# Design review: a minibinder against a Methanobrevibacter DGC domain protein

An arginine projecting from a helix marked the binding site on the target, a DGC domain protein from Methanobrevibacter. In the starting model, side chains from two helices of the 91-residue minibinder met around it. Binding was never measured, and every structure and outcome here came from computational prediction.

Target sequence: MVDRIALAPCNGMSPNGLVSRVAVGDCRNENDNAISICMGSTSADIEGKNDEMLKKYPIVAVNGCPNGCVNKILANKGIDVAGTVAVNEILEGFDVSARDPFRLDSEAEECVKIIKDELTKTINKIS

Starting binder sequence: SLDDYYLLYLMAFNEFENYLPYAFGRYIYPEMDKMSKEEAIKLMEKLLKDFKKFLIKKYKEGGTEDAEEVVEEVYEELKDYFLAFVAAQYN

Predicted structure:
Amino acid sequence: MVDRIALAPCNGMSPNGLVSRVAVGDCRNENDNAISICMGSTSADIEGKNDEMLKKYPIVAVNGCPNGCVNKILANKGIDVAGTVAVNEILEGFDVSARDPFRLDSEAEECVKIIKDELTKTINKIS
Amino acid sequence: SLDDYYLLYLMAFNEFENYLPYAFGRYIYPEMDKMSKEEAIKLMEKLLKDFKKFLIKKYKEGGTEDAEEVVEEVYEELKDYFLAFVAAQYN
Repeated sequence: MVDRIALAPCNGMSPNGLVSRVAVGDCRNENDNAISICMGSTSADIEGKNDEMLKKYPIVAVNGCPNGCVNKILANKGIDVAGTVAVNEILEGFDVSARDPFRLDSEAEECVKIIKDELTKTINKIS
Repeated sequence: SLDDYYLLYLMAFNEFENYLPYAFGRYIYPEMDKMSKEEAIKLMEKLLKDFKKFLIKKYKEGGTEDAEEVVEEVYEELKDYFLAFVAAQYN
């Protein structure tokens, strides 16, 4: 049983980026073993001050779009991930979408719930 | 130890940085047309205090001795930035 699992959400300005950040926040709130990683802070850290933390726990990357920026940022720092969740791919199976990069309306909340449930499954699989 | 303190500091710092878009996108921005700037700033301040308490409790339940000290430090470092961010959205 792992002590903690780190969730690293998309820091991008897309509606699915917002969904990723909010779903990660909900998972962190609802799961005692879940913590979150700020990808803005991570990509700005060229001196490696965050490296100890980034290497301590298994990381699940949560990307908003197919570009996979979270994985690329972590790979540039030599950090392996334990799992990857793609918001855009998961949501393709549902009749809901997020359309606002800043505002979480009721439809975006449904998107958040779907992604939160997927993240919870991933946390449980890795635990 | 100092290393353990610094690790906890980094964890808390990351959580607070993620909290800004979380709280703003969920609780403030959808209602901005119904709130004054001053009301939104007060709401963000309340949300930050609640999140601080949540993190302290979570870290204490995980057995972390320095939880309150570290989380208070990060909160004080970032509080004014977060309130200024909210204020800036009302221009």

Each design made one mutation in the parent sequence, the best binder up to that point.

## Proline 21 to glutamate

The proline 21 to glutamate substitution was predicted to be about neutral for affinity. Pro21, in the binder's first helix, rested against the target's Arg21. Glutamate kept that contact and added a salt bridge, but the charge pair brought no evident benefit, perhaps because water competed for both partners.

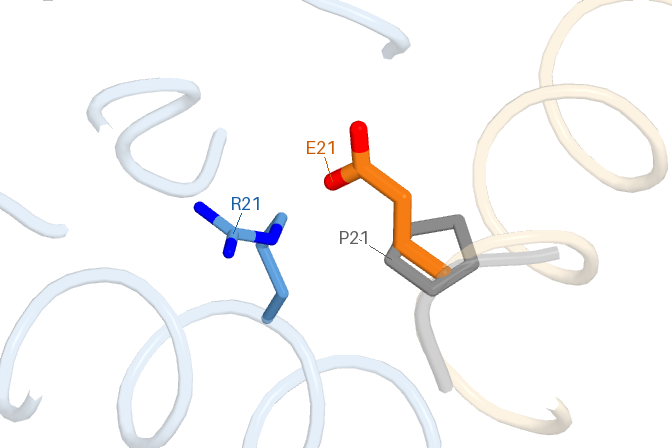
Proline 21 to glutamate beside the target's Arg21, with the old side chain in gray, the new one in orange and the target residue in blue. Dashes in these pictures mark polar contacts in a single prediction; the text follows the consensus of the predictions, so the two can differ.

## Tyrosine 22 to arginine

The tyrosine 22 to arginine mutant was expected to bind far less avidly than the parent sequence. From the first helix, Tyr22 had lain against the target's Val22 and Gly25 and hydrogen-bonded to its Asp26 and Asn29. The mutant could not be placed reliably on the target. A flexible, charged chain was probably a poor replacement for a flat ring on this partly nonpolar surface.

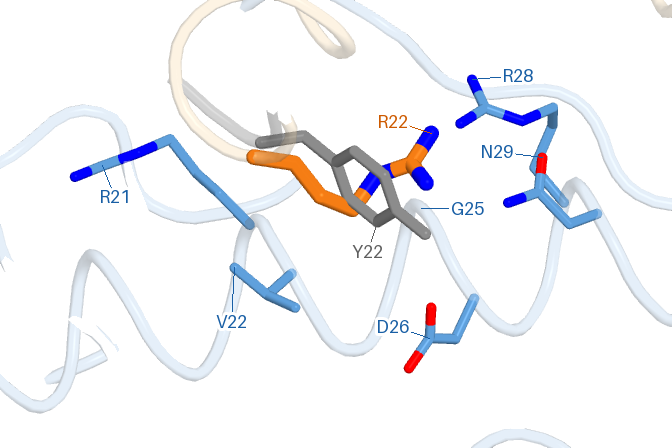
Tyrosine 22 to arginine, overlaid on the parent's pose, with target residues including Val22, Gly25, Asp26 and Asn29.

## Phenylalanine 54 to serine

Predicted binding was severely impaired by changing phenylalanine 54 to serine. Phe54, in the binder's second helix, had leaned on the target's Asn29, and serine yielded no trustworthy complex. The small polar residue may have left a gap at the interface or weakened the binder's own packing.

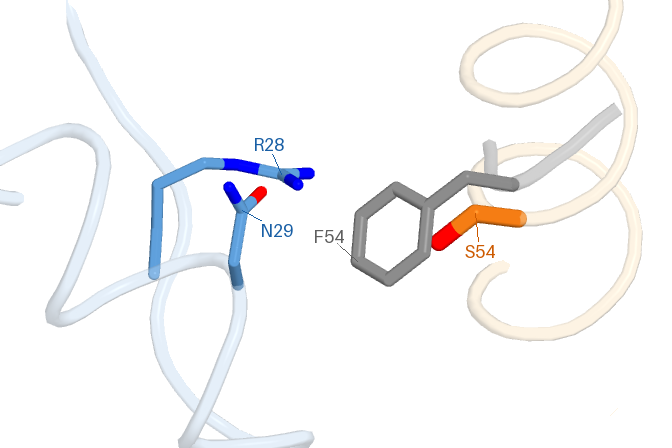
Phenylalanine 54 to serine, with the target's Arg28 and Asn29.

## Tyrosine 19 to isoleucine

Changing tyrosine 19 to isoleucine made the binder's modelled hold much looser. This first-helix tyrosine had only grazed the target's Arg28, yet the mutant had no dependable binding orientation. So faint a contact did not explain the loss, although the ring may have supported the binder's fold.

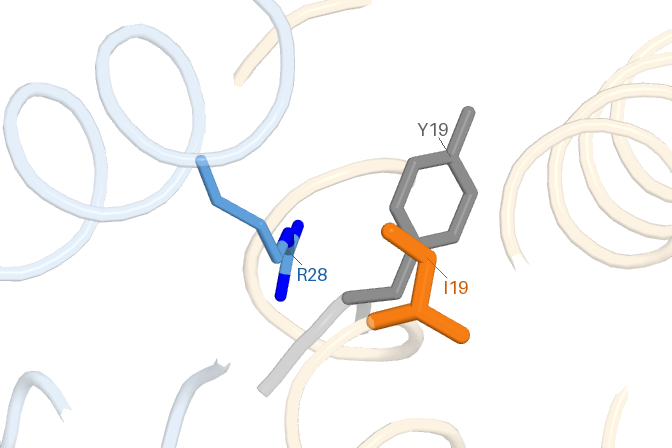
Tyrosine 19 to isoleucine, near the target's Arg28.

## Aspartate 3 to glutamate

The aspartate 3 to glutamate substitution enhanced predicted affinity and was carried forward. Neither residue, near the start of the first helix, touched the target consistently, and the binder's Asn14 lost contact with the target's Met53. The contacts offered no explanation for the gain. Glutamate's greater preference for helices was one possible cause.

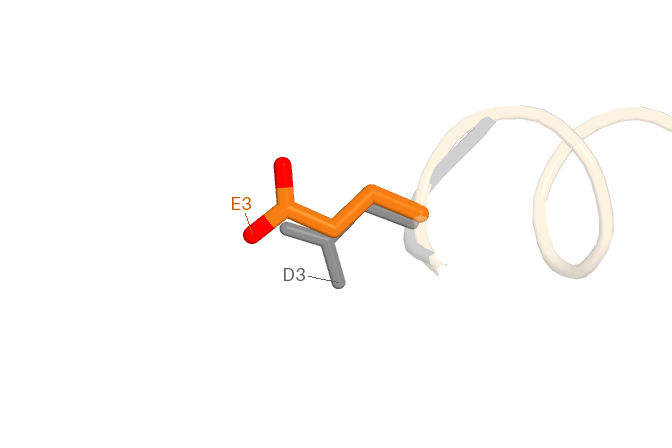
Aspartate 3 to glutamate, with no target residue near enough to be drawn.

## Asparagine 18 to serine

The asparagine 18 to serine mutant was predicted to bind much less avidly than the parent sequence. Asn18, in the first helix, had hydrogen-bonded to the target's Ser36 and Ile37 backbone while touching its Cys38. With serine, no convincing complex emerged. Its short hydroxyl side chain probably could not span the partners that the amide had linked.

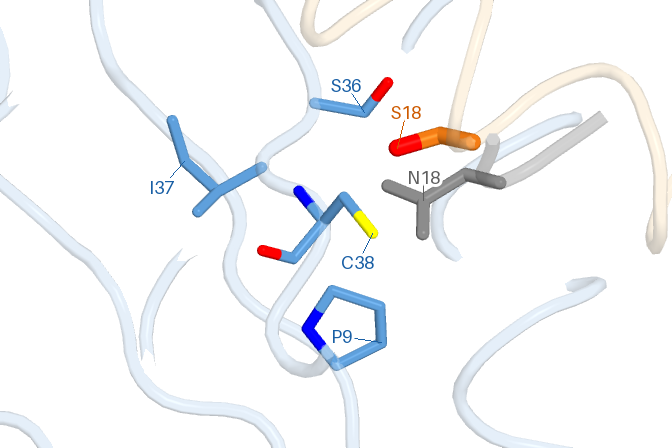
Asparagine 18 to serine, with the target's Pro9, Ser36, Ile37 and Cys38.

## Tyrosine 22 to leucine

Computed binding was impaired by changing tyrosine 22 to leucine. Leucine touched the target's Arg21 and Val22 but gave up the contact with Gly25 and the hydrogen bonds to Asp26 and Asn29. The backbone hydrogen bond between the binder's Gly25 and the target's Leu104 also disappeared. Taken with the arginine result, this suggested that the site favored a nonpolar ring with a polar tip.

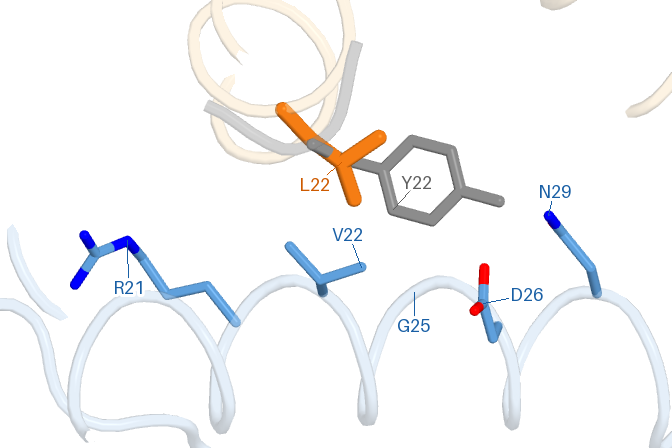
Tyrosine 22 to leucine, with the target's Arg21, Val22, Gly25, Asp26 and Asn29.

## Leucine 10 to arginine

Changing leucine 10 to arginine left the predicted hold neither appreciably tighter nor looser. This first-helix leucine had contacted the target's Asn50 and Met53, whereas arginine lay along its Lys49 and hydrogen-bonded to Asn50. The binder's Asn14 also bonded to that asparagine. New polar contacts apparently just offset the lost packing, and leucine stayed.

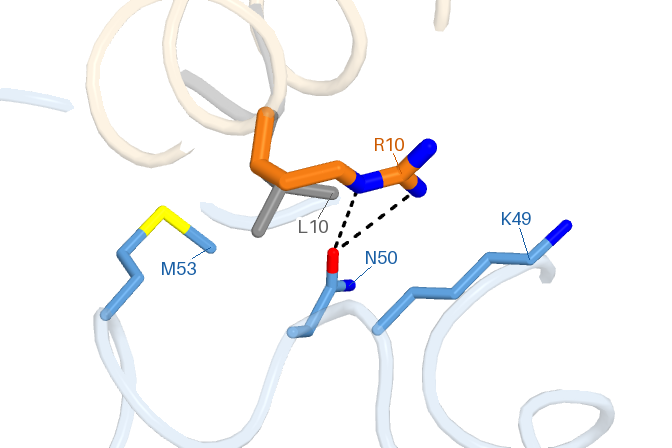
Leucine 10 to arginine, with the target's Lys49, Asn50 and Met53.

## Phenylalanine 51 to lysine

The phenylalanine 51 to lysine substitution sharply reduced predicted affinity. Phe51, in the second helix, had pressed against the target's Arg28, and the mutant's placement was uncertain. Aromatic rings pair well with arginine, whereas lysine would presumably have removed that surface and brought a like charge alongside.

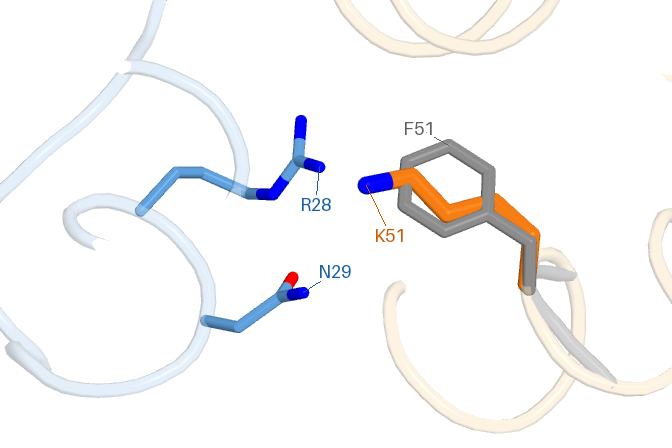
Phenylalanine 51 to lysine, overlaid on the parent's pose, with the target's Arg28 and Asn29.

## Glutamate 15 to aspartate

The glutamate 15 to aspartate mutant was expected to bind less avidly than the parent sequence. From the first helix, either residue touched the target's Arg28 and hydrogen-bonded to the side chain and backbone of its Ser36. Aspartate, however, lost the salt bridge to Arg28 and the packing against the target's Ile35 and Ser36. With charge unchanged, shorter reach was the likely cause, and new contacts earlier in the helix did not compensate.

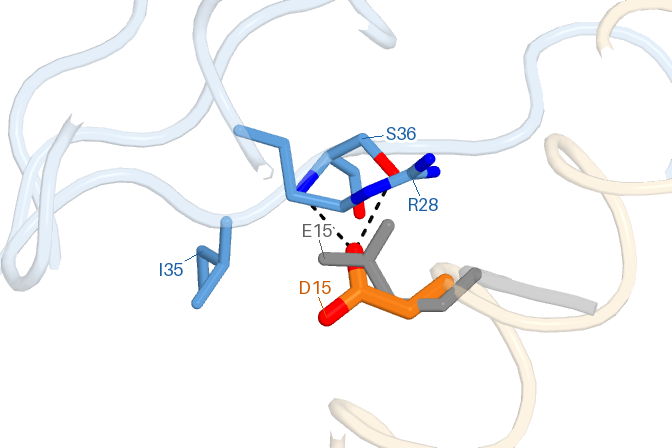
Glutamate 15 to aspartate, with the target's Arg28, Ile35 and Ser36.

## Tyrosine 29 to valine

Modelled binding suffered on changing tyrosine 29 to valine. In the loop after the first helix, valine still met the target's Phe102 and Arg103, even adding a backbone hydrogen bond to the latter. But the binder's Pro21 and Pro30 lost their packing, and its Gly25 lost the bond to the target's Leu104. The larger ring may have kept this whole stretch seated.

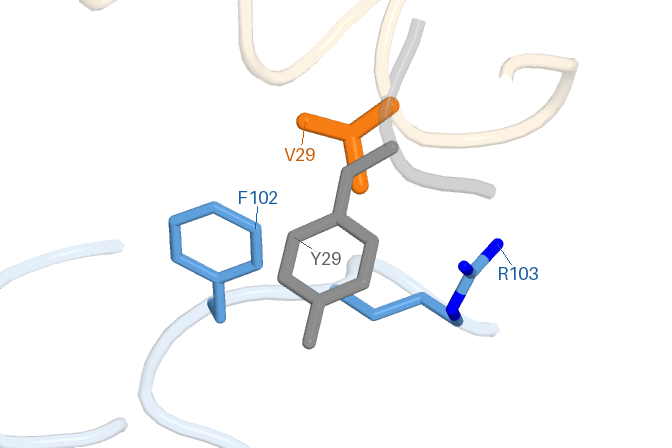
Tyrosine 29 to valine, with the target's Phe102 and Arg103.

## Glutamate 61 to lysine

Changing glutamate 61 to lysine tightened the predicted hold, and the mutation joined Glu3 in the parent sequence. Glu61, in the second helix, had made no consistent contact in the preceding parent, though it lay near the target's like-charged Asp32 in the starting model. Lysine settled against Asp32 and formed a salt bridge, while the binder's Asn14 gained contacts with the target's Asn50 and Met53. The benefit could have come from added attraction, relieved repulsion or both.

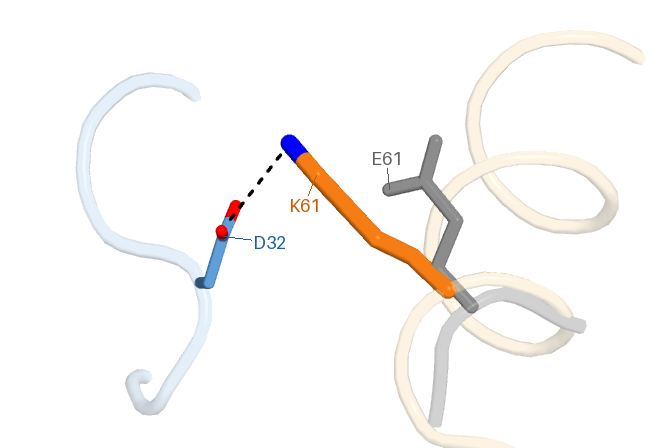
Glutamate 61 to lysine, beside the target's Asp32.

## Phenylalanine 24 to methionine

The phenylalanine 24 to methionine substitution raised computed affinity and was also retained. Either side chain, late in the first helix, only brushed the target's Phe102. Elsewhere, the binder's Asn14 and Arg26 lost packing against the target's Cys38 and Leu104, respectively. These contacts left the improvement unexplained.

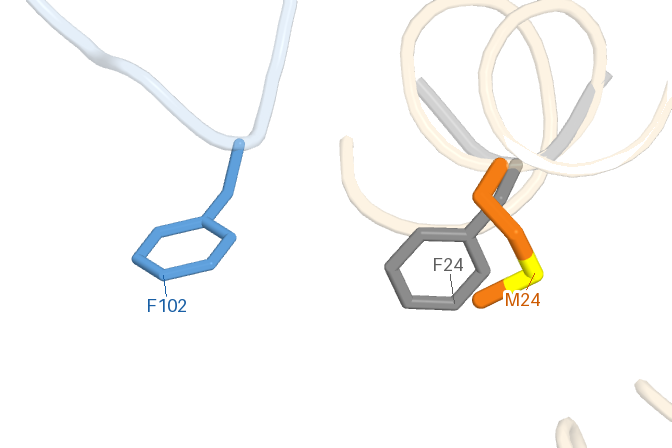
Phenylalanine 24 to methionine, near the target's Phe102.

## Phenylalanine 13 to glutamate

The phenylalanine 13 to glutamate mutant was predicted to bind much as the parent sequence did and was not adopted. Phe13, in the first helix, had no lasting contact with the target, while glutamate formed a salt bridge with the target's Lys49. As at binder position 21, an extra charge pair seemed to add little.

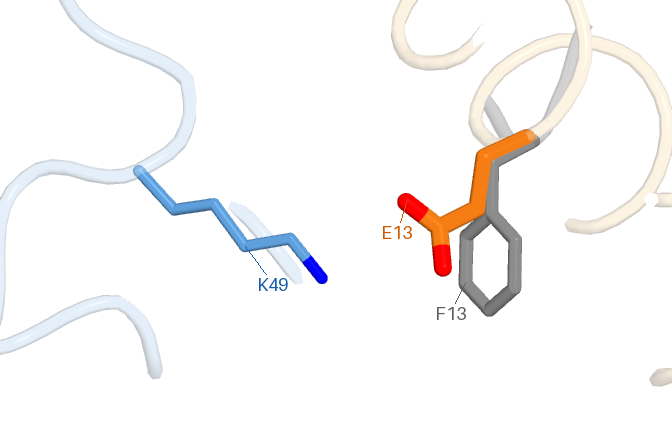
Phenylalanine 13 to glutamate, beside the target's Lys49.

## Lysine 58 to asparagine

Predicted binding was greatly impaired by changing lysine 58 to asparagine. Lys58 had reached from the second helix past the target's Asp32 to hydrogen-bond with the backbone of its Arg28, Asn31 and Ala34. Asparagine bonded only to the Asp32 backbone, and the binder's Lys61 stopped packing against that residue. Lysine's length and charged tip probably suited the carbonyl oxygens exposed at the end of the target helix.

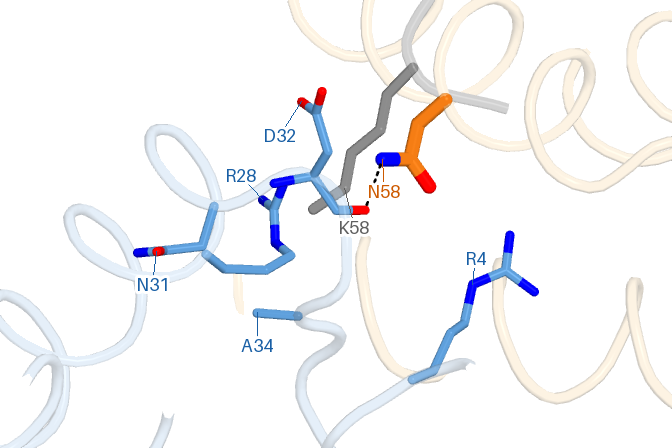
Lysine 58 to asparagine, with the target's Arg4, Arg28, Asn31, Asp32 and Ala34.

## Arginine 26 to proline

Changing arginine 26 to proline loosened the modelled hold. Arg26, near the end of the first helix, had formed salt bridges with the target's Asp26 and Glu109, whereas proline merely touched its Leu104. Leaving that acidic patch without a partner was a likely cost, and proline may also have strained the helix.

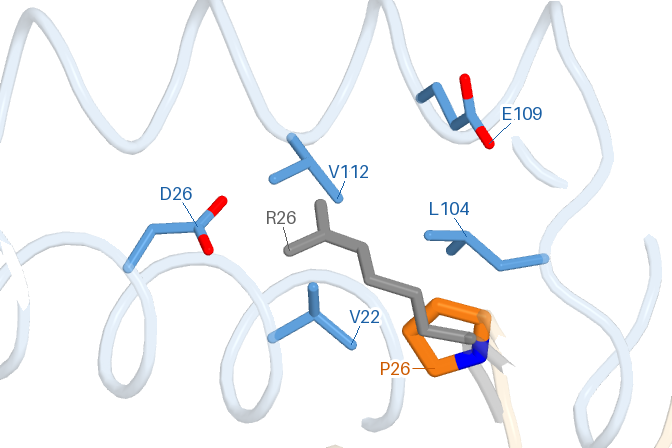
Arginine 26 to proline, with the target's Val22, Asp26, Leu104, Glu109 and Val112.

## Methionine 11 to aspartate

The methionine 11 to aspartate substitution reduced predicted affinity. Met11, in the first helix, had nestled among the target's Arg4, Ile35 and Met53. Aspartate exchanged this for a hydrogen bond to the target's Tyr57. A short, charged side chain probably covered this largely nonpolar patch poorly.

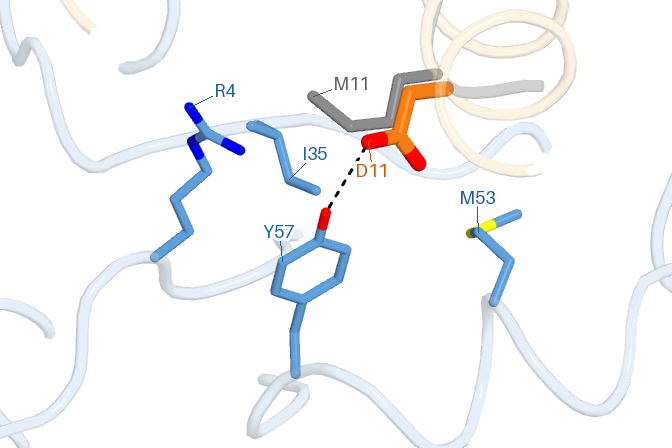
Methionine 11 to aspartate, with the target's Arg4, Ile35, Met53 and Tyr57.

## Lysine 61 to asparagine

The lysine 61 to asparagine mutant was expected to bind about as avidly as the parent sequence, which kept its lysine. Asparagine lost the salt bridge to the target's Asp32 and found no regular partner. The earlier gain here therefore seemed to owe more to removing glutamate than to forming a charge pair.

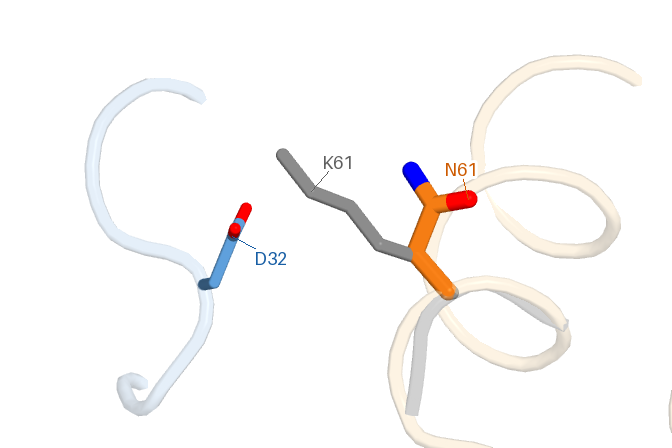
Lysine 61 to asparagine, beside the target's Asp32.

## The resulting binder and the target's preferences

The best design combined aspartate 3 to glutamate, phenylalanine 24 to methionine and glutamate 61 to lysine. It ranked far above the start in the predictions, and its interface was modelled with confidence.

Final binder sequence: SLEDYYLLYLMAFNEFENYLPYAMGRYIYPEMDKMSKEEAIKLMEKLLKDFKKFLIKKYKKGGTEDAEEVVEEVYEELKDYFLAFVAAQYN

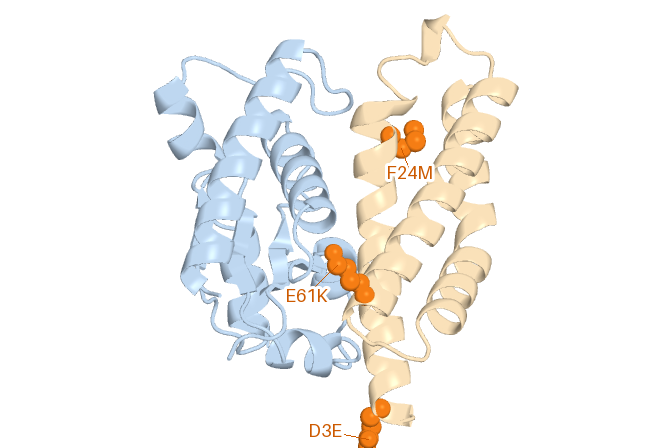
The whole final complex, with the target in pale blue, the binder in pale orange and the side chains that differ from the start as orange spheres.

The predictions favored a binder that met the target's Arg28 with the reach of glutamate at position 15 and an aromatic ring at 51. Nearby, they favored the binder's Asn18 amide against the target's Ser36 and Ile37, and its long Lys58 against exposed target backbone. The binder's Tyr22 supplied both packing and hydrogen bonds, and its rings at 19, 29 and 54 outperformed the smaller replacements tried. On the flanks, the models preferred nonpolar methionine at binder position 11 and arginine at 26, facing the target's Asp26 and Glu109.

Binder positions 10, 13 and 21 tolerated the charged residues tried without gaining from them, while Glu3 and Met24 helped for reasons the contacts did not reveal. Overall, the predictions argued against shortening the central polar side chains, putting charge in place of the packing residues at binder positions 11, 22 and 51, or setting an acidic residue opposite the target's Asp32.